The target was a carboxypeptidase regulatory-like domain-containing protein from Ramlibacter, and the sequence used may be a single domain of it.

Target sequence: MMKQYLILAVLCQAAALACAQSAPAARGDASAAKFVCGGVGQDEQEKFKHDAASHNALVTFATPGGAYVAGVDVKVSDSGGKLLTQGRCEGPLMLLDVPGSGRFRIDAAYGGQQQGKDVQLGGSTPARISFVWNAR

The starting binder was a 90-residue minibinder: DENNLTAEVKSAKLDGDTINLELKVTDDEVAVAAVKKGDLYYGHAVFKYQGLKLAILVDVKKDGDEVTAYNYLATPDGPRFFAESKAKLQ

Predicted starting complex, target first:
Amino acid sequence: MMKQYLILAVLCQAAALACAQSAPAARGDASAAKFVCGGVGQDEQEKFKHDAASHNALVTFATPGGAYVAGVDVKVSDSGGKLLTQGRCEGPLMLLDVPGSGRFRIDAAYGGQQQGKDVQLGGSTPARISFVWNAR
Amino acid sequence: DENNLTAEVKSAKLDGDTINLELKVTDDEVAVAAVKKGDLYYGHAVFKYQGLKLAILVDVKKDGDEVTAYNYLATPDGPRFFAESKAKLQ
Repeated sequence: MMKQYLILAVLCQAAALACAQSAPAARGDASAAKFVCGGVGQDEQEKFKHDAASHNALVTFATPGGAYVAGVDVKVSDSGGKLLTQGRCEGPLMLLDVPGSGRFRIDAAYGGQQQGKDVQLGGSTPARISFVWNAR
Repeated sequence: DENNLTAEVKSAKLDGDTINLELKVTDDEVAVAAVKKGDLYYGHAVFKYQGLKLAILVDVKKDGDEVTAYNYLATPDGPRFFAESKAKLQ
């Protein structure tokens, strides 16, 4: 038990890289966007589809034939181009929440291919957004 | 396309309420832990296919030492069956 206290140095190894490191989405800041990914298994697919009603968007990654695609890299930005959150979505489904309401950009990348969509989010009706990838 | 998918159970091991499968899905080898839920065991994995990672759902029926794996491609419209295969438990 006691040894874990040492790791409080958890603090920061603060590298001075101002930077690149803006993955504060992990902090759960109420003014930041956040997302959760999943849905490789059927129970989780059903849960994400059900839970979409309580989020700003459900994002789906699939092939034209409908096969779910995992491992997509995602960035979400506000209308001014400010990056709000990013990460790899290890499942084909993503539940997304954004600060306030307005226009946002979602960029999705896989295998050197990048797609982007500008979307209106934060209204009373969750958005449903699909990105489609060709096998190659 | 996804029309040419195959799957074969390479090994199956029972461990409590889990059947651990090694599958060959087309050209990729994946591990699936299928967990008992009523009369079947259910598992899932991601496999590589033509430069993409796709989701597979696996339903396993056990009849004595024989297991049958039913393999489905996960899609927005529900599971799509593509292959079945049998193996003996190790």

The site centred on a target loop running from Thr63 to Ala70. Around it lay Val40, Pro92, a helix carrying Gln42, Asp43, Gln45 and Lys49, and a patch formed by Tyr110, Trp133 and Ala135. The binder met this surface mainly with its fourth, fifth and sixth strands.

All structures and effects below were computed, and none was confirmed by experiment. Each mutant changed two binder residues and was compared with the baseline, the best design up to that point.

## Mutant 1: positions 45 and 74

Ala45Lys with Ala74Leu gave a large predicted loss. Binder Ala45 had only grazed target Val40, while Ala74 rested against target Tyr68 and shared a backbone hydrogen bond with it. The mutant could not be placed reliably on the target, leaving no new contacts to show which change was responsible.

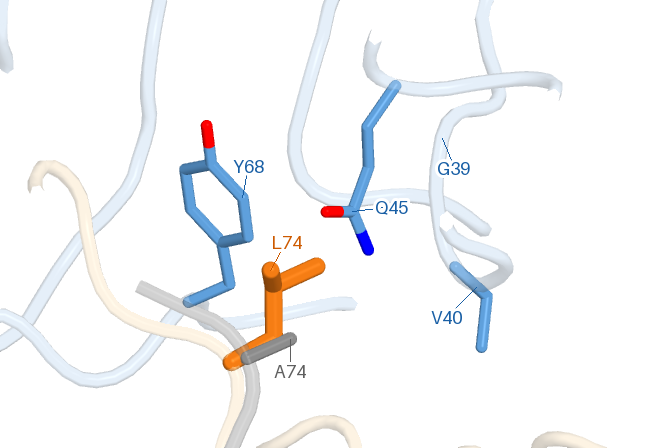
Ala74Leu overlaid on the earlier pose near target Val40, Gln45 and Tyr68, with the old side chain gray, the new one orange and target residues blue. The close-ups each come from a single predicted structure, whose polar contacts are dashed; the text goes by what most predictions agree on, which may be fewer bonds.

## Mutant 2: positions 55 and 56

Ala55Val with Ile56Leu was predicted to improve binding. Binder Ala55 had packed against target Val40 and hydrogen-bonded to the backbone of target Tyr68. Valine lost that bond but packed against target Val40, Tyr68 and Pro92, so its extra methyl groups plausibly filled a hydrophobic hollow. Position 56 had no consistent contact before or after, though it may have helped indirectly. Both changes entered the baseline.

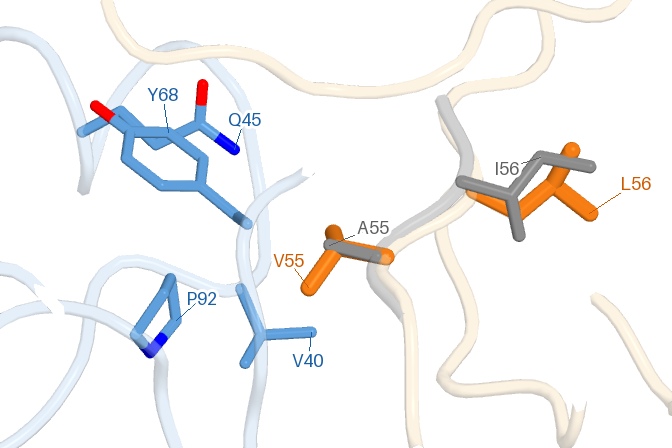
Ala55Val and Ile56Leu with target Val40, Tyr68 and Pro92.

## Mutant 3: positions 2 and 75

With Glu2Gln and Thr75Lys, the binder was far less likely to bind, by the model. Binder Glu2 had hydrogen-bonded to target Thr63 and packed against it and target Ala67, but the neutral glutamine only brushed them. Lys75 kept threonine's contact with target Gly66 and bonded to the backbone of target Gly65, while binder Arg80 lost its own bond there. The new bond may simply have replaced an old one as the hold on the loop loosened.

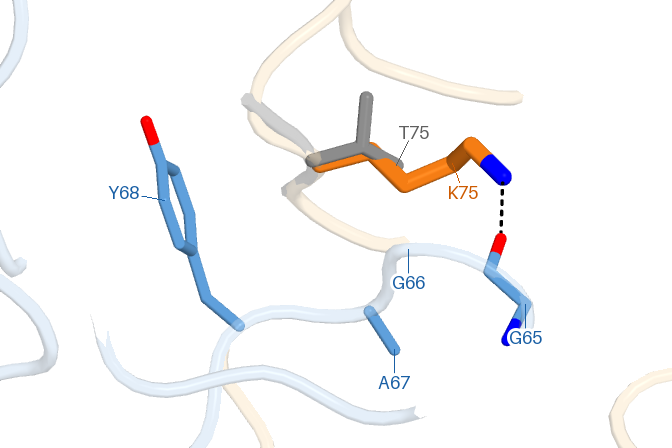
Thr75Lys beside target Gly65, Gly66, Ala67 and Tyr68.

## Mutant 4: positions 52 and 53

Leu52Lys and Lys53Glu were predicted to impair binding severely. Binder Leu52 had sat against target Tyr110 and Ala135, and Lys53 had used its backbone to bond with target Ala70 and Tyr110. No dependable pose emerged. Putting a charge on leucine's hydrophobic patch may have outweighed any relief from moving Lys53's positive charge away from target Arg88.

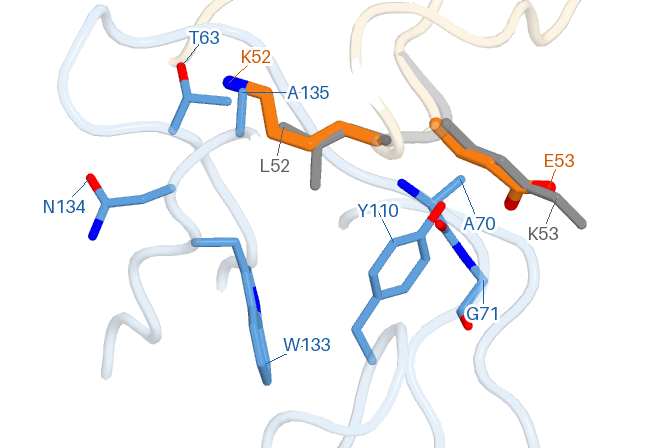
Leu52Lys and Lys53Glu overlaid on the earlier pose near target Ala70, Tyr110, Trp133 and Ala135.

## Mutant 5: positions 67 and 76

Val67Ile and Pro76Ile produced a predicted gain. Binder position 67 stayed clear of the target. At 76, isoleucine kept proline's packing against target Gly66 and Tyr68, but traded a hydrogen bond to target Lys49 for a backbone bond with target Gly66. Unlike proline, isoleucine has a backbone NH to donate, which may have let it pair with the loop. Both changes were carried forward.

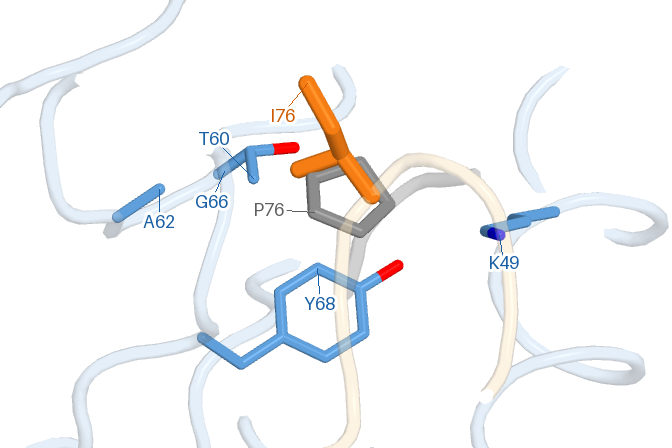
Pro76Ile among target Lys49, Gly66 and Tyr68.

## Mutant 6: positions 55 and 76

Val55Ala and Ile76Pro, both returns to starting residues, brought a predicted loss. Binder Ala55 recovered its backbone bond with target Tyr68 but gave up packing against target Val40 and Pro92. Pro76 swapped the bond with target Gly66 for the old one to target Lys49. Since binder Leu56 and Ile67 remained, this suggested that Val55, Ile76 or both had contributed to the earlier gains.

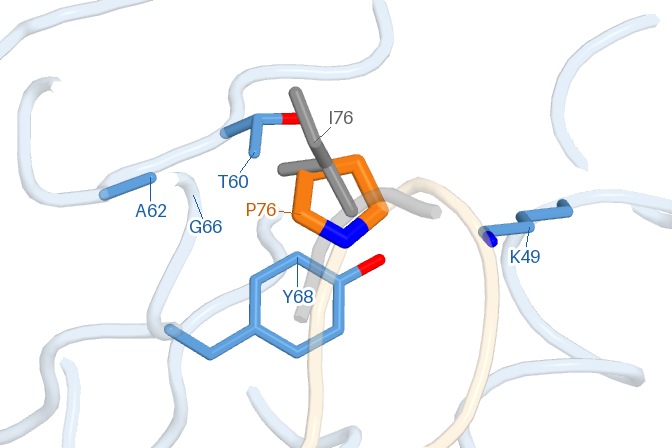
Ile76Pro among target Lys49, Gly66 and Tyr68.

## Mutant 7: positions 42 and 57

Tyr42Glu and Leu57Asn made the design more likely to bind, by the model. Binder Leu57 had leaned on target Gly41 and Gln42. Asparagine instead hydrogen-bonded to target Gln45 and the backbone of target Val40, apparently a better match for this polar edge. Binder Tyr42 had made no lasting contact, and Glu42 sat near the like charge of target Asp43, so position 57 seemed the likelier source of the gain. The baseline took both changes.

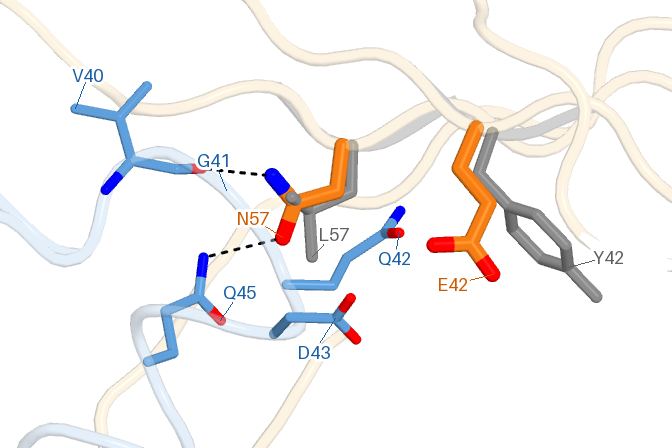
Leu57Asn and Tyr42Glu with target Val40, Gln42, Asp43 and Gln45.

## Mutant 8: positions 53 and 74

Lys53Gln with Ala74Met left predicted binding about the same. Binder Gln53 stopped packing against target Ala70 but kept both backbone bonds, which need no particular side chain. Met74 retained its backbone bond with target Tyr68 and shifted its packing to target Gln42 and Gln45, while binder Asn57 lost its bond to the latter. These exchanges may have cancelled out, and the baseline stood.

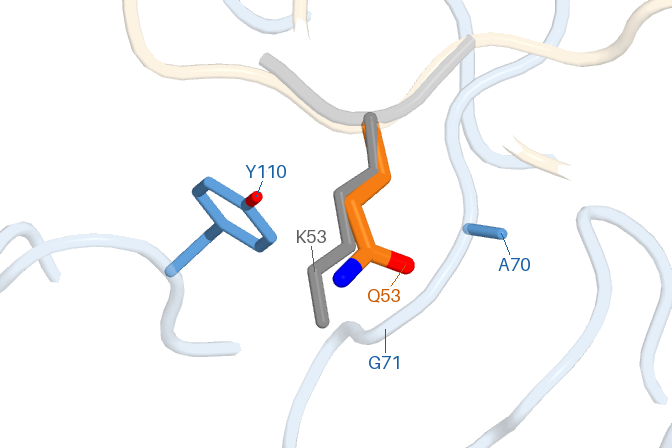
Lys53Gln near target Ala70, Gly71 and Tyr110.

## Mutant 9: positions 44 and 59

His44Pro and Asp59Tyr gave no clear predicted gain or loss. Proline packed against target Val40 and Gly41 as histidine had, and Tyr59 grazed target Gln42 where aspartate had made no regular contact. Binder Asn57 lost both hydrogen bonds, so the contacts did not explain the even result. Neither change was kept.

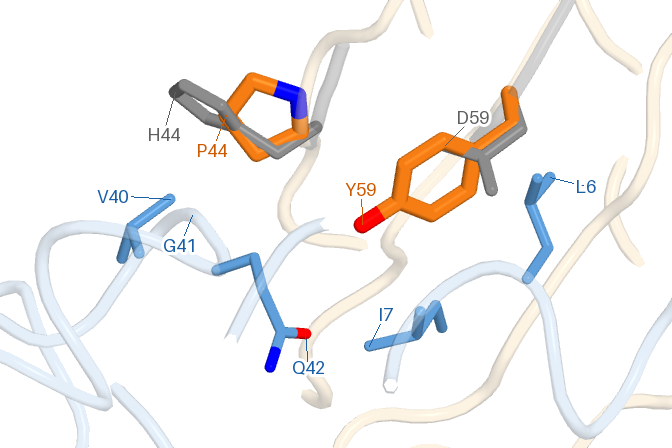
His44Pro and Asp59Tyr near target Val40, Gly41 and Gln42, with the old binder overlaid on the new pose.

## Mutant 10: positions 2 and 74

A large predicted loss followed Glu2Gln and Ala74Tyr. The changes struck two holds on the same loop, binder Glu2 on target Thr63 and binder Ala74 on target Tyr68, and no trustworthy pose remained. Glu2Gln had also appeared in mutant 3, which cast suspicion on it without clearing the tyrosine.

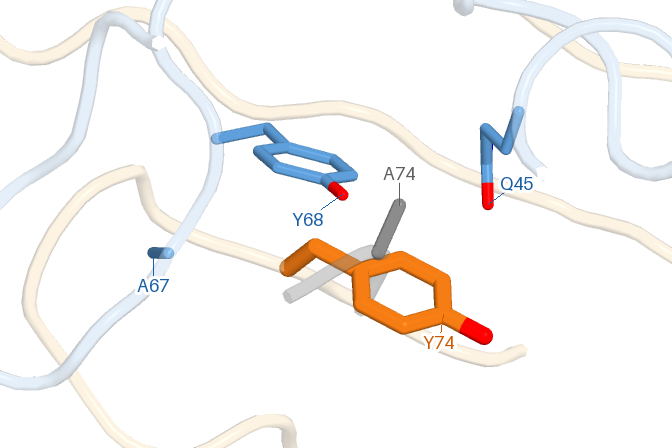
Ala74Tyr overlaid on the earlier pose near target Gln45, Ala67 and Tyr68.

## Mutant 11: positions 43 and 74

Gly43Asp and Ala74Phe were predicted to impair binding greatly. The binder shifted, Phe74 kept neither of alanine's contacts with target Tyr68, and binder Asn57 lost its hydrogen bonds. Position 43 had no stable target contact either way. The rigid ring may have fitted poorly, or replacing glycine may have disturbed the binder's own strand.

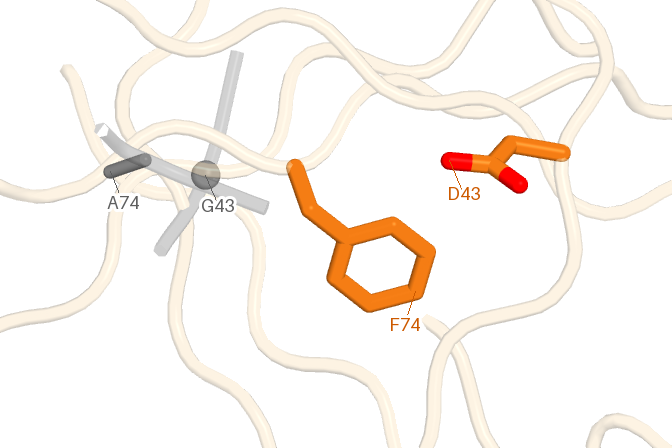
Ala74Phe and Gly43Asp, with the old binder overlaid on the new pose and no target residue near enough to draw.

## Mutant 12: positions 45 and 55

Ala45Val with Val55Thr was much less likely to bind, by the model. Binder Val45, like alanine, only skimmed target Val40. Thr55 still touched target Val40 but lost target Tyr68 and Pro92. Threonine is shaped like valine with a hydroxyl replacing one methyl, and that polarity probably suited the hollow badly, although Val45 could have shared the blame.

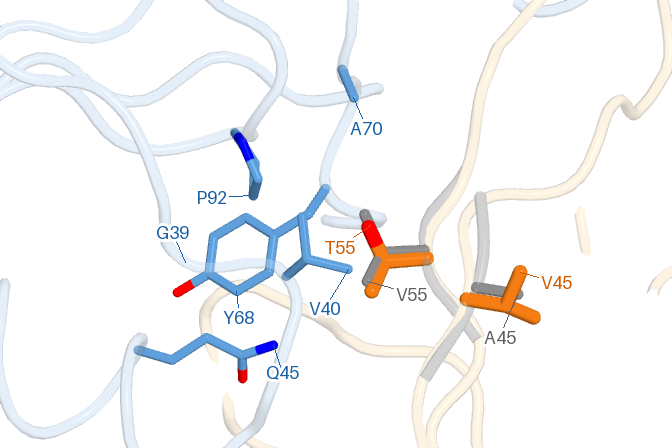
Val55Thr and Ala45Val with target Val40, Tyr68 and Pro92.

## Mutant 13: positions 55 and 57

Val55Ile and Asn57Lys made little difference to predicted binding. Binder Ile55 held target Val40 and Pro92, though not Tyr68, consistent with a preference for branched hydrophobic side chains here. Lys57 lay against target Gln42 in place of asparagine's two hydrogen bonds, suggesting those bonds were not essential. The baseline was retained.

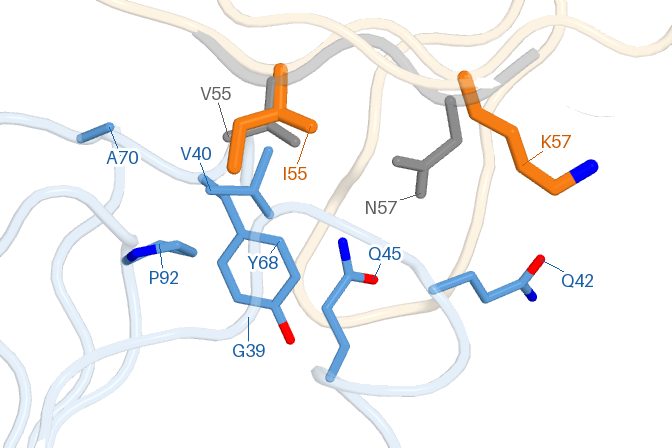
Val55Ile and Asn57Lys with target Val40, Gln42, Gln45 and Pro92.

## Mutant 14: positions 42 and 50

Predicted binding held roughly steady with Glu42Leu and Gln50Leu. Binder Leu42 removed the like-charge pairing with target Asp43 and made no firm contact of its own. Leu50 kept the backbone bond with target Arg136 while moving its packing from that residue to target Ala135. Both positions appeared tolerant, and neither change was adopted.

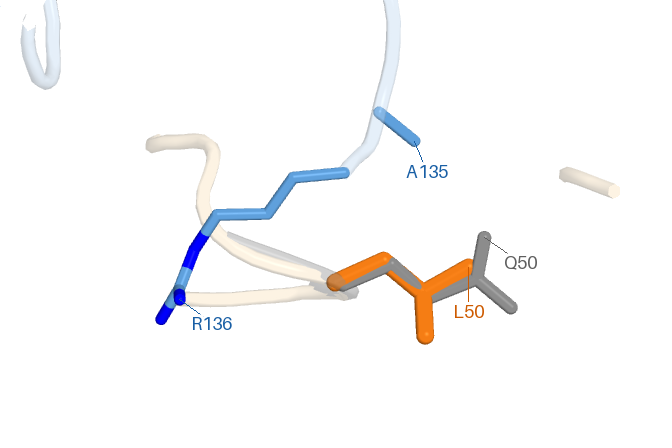
Gln50Leu beside target Ala135 and Arg136.

## Mutant 15: positions 57 and 74

Asn57Leu and Ala74Ser led to a large predicted loss. The mutant had no reliable pose. Leucine could not make asparagine's side-chain bonds to target Val40 and Gln45, and serine added a hydroxyl where alanine had packed against target Tyr68. Serine is small, so bulk alone seemed unable to explain the losses involving position 74.

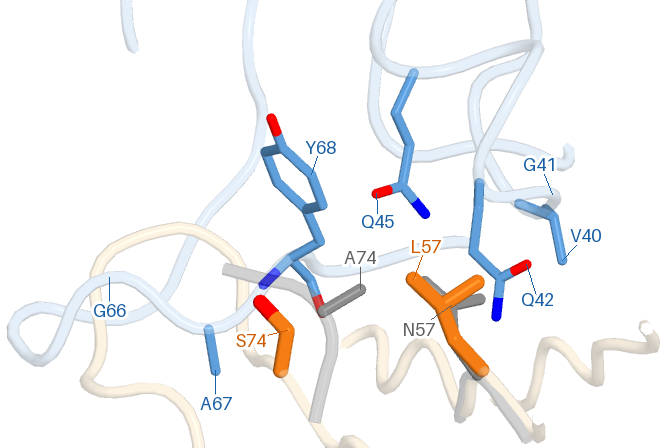
Asn57Leu and Ala74Ser overlaid on the earlier pose near target Val40, Gln45 and Tyr68.

## Mutant 16: positions 73 and 74

Leu73Phe with Ala74Asn was predicted to impair binding. Binder Phe73 packed against target Ala67 as leucine had. Asn74 gained a hydrogen bond and packing with target Gln45 and still bonded to target Tyr68, but no longer packed against it. Binder Glu2 and Thr75 also lost target Ala67, so the new polar contact may have come at the loop's expense.

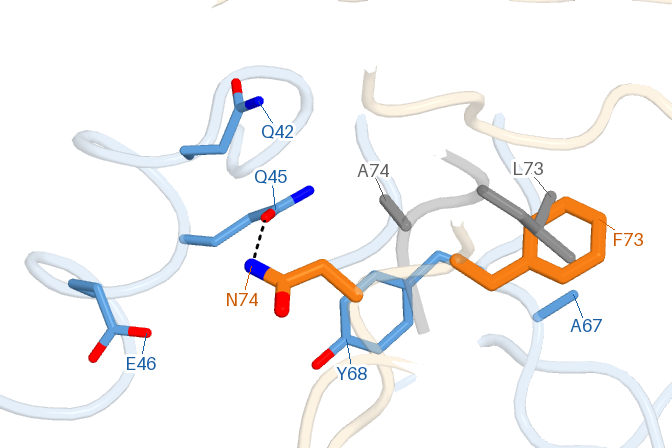
Ala74Asn and Leu73Phe with target Gln45, Ala67 and Tyr68.

## Mutant 17: positions 57 and 74

Asn57Leu and Ala74Ile left the design far less likely to bind, by the model. Binder Ile74 preserved both of alanine's contacts with target Tyr68, while Leu57 replaced two hydrogen bonds with packing against target Gln42. Earlier baselines had carried Leu57, and other mutants had lost those bonds harmlessly, so the contacts did not account for so large a drop.

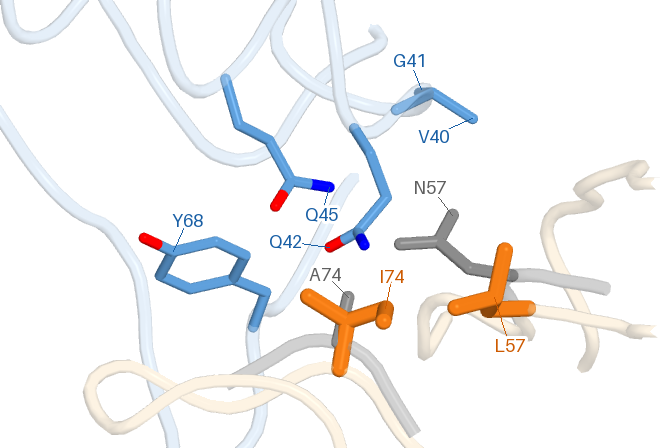
Ala74Ile and Asn57Leu with target Val40, Gln42, Gln45 and Tyr68.

## What this target wants

The best design was mutant 7, carrying Tyr42Glu, Ala55Val, Ile56Leu, Leu57Asn, Val67Ile and Pro76Ile. It had a confidently modelled interface and a large predicted gain over the start.

Final sequence: DENNLTAEVKSAKLDGDTINLELKVTDDEVAVAAVKKGDLYEGHAVFKYQGLKLVLNVDVKKDGDEITAYNYLATIDGPRFFAESKAKLQ

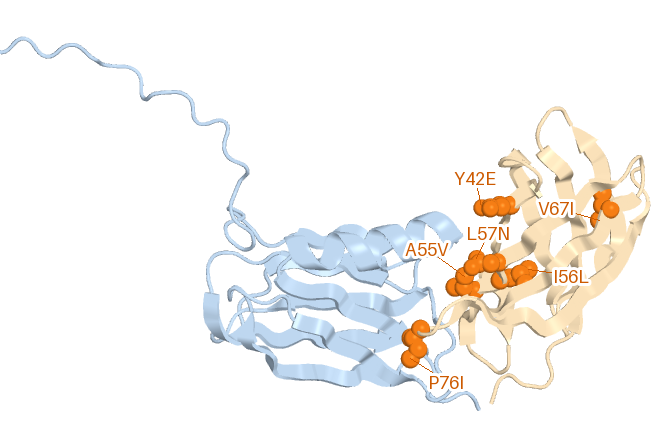
The final complex, with the target pale blue, the binder pale orange and side chains that differ from the start shown as orange spheres.

Because changes came in pairs, preferences at single positions remained inferences. The predictions favored backbone bonds from binder positions 53, 74 and 76 to target Ala70, Tyr68 and Gly66, supported by hydrophobic packing. That meant valine or isoleucine at 55 against target Val40 and Pro92, leucine at 52 against target Tyr110 and Ala135, and isoleucine over proline at 76.

At the edges, they favored binder Glu2 beside target Thr63 and a polar residue at 57, either asparagine or lysine. Alanine was the safest choice at 74, where only methionine appeared in a mutant without a predicted loss. Binder positions 42, 44, 50 and 59 looked more forgiving.

The predictions argued against lysine at 52 or 75, threonine at 55, glutamine at 2, leucine at 57, aspartate at 43, aromatic rings at 74 and larger residues in place of Ala45.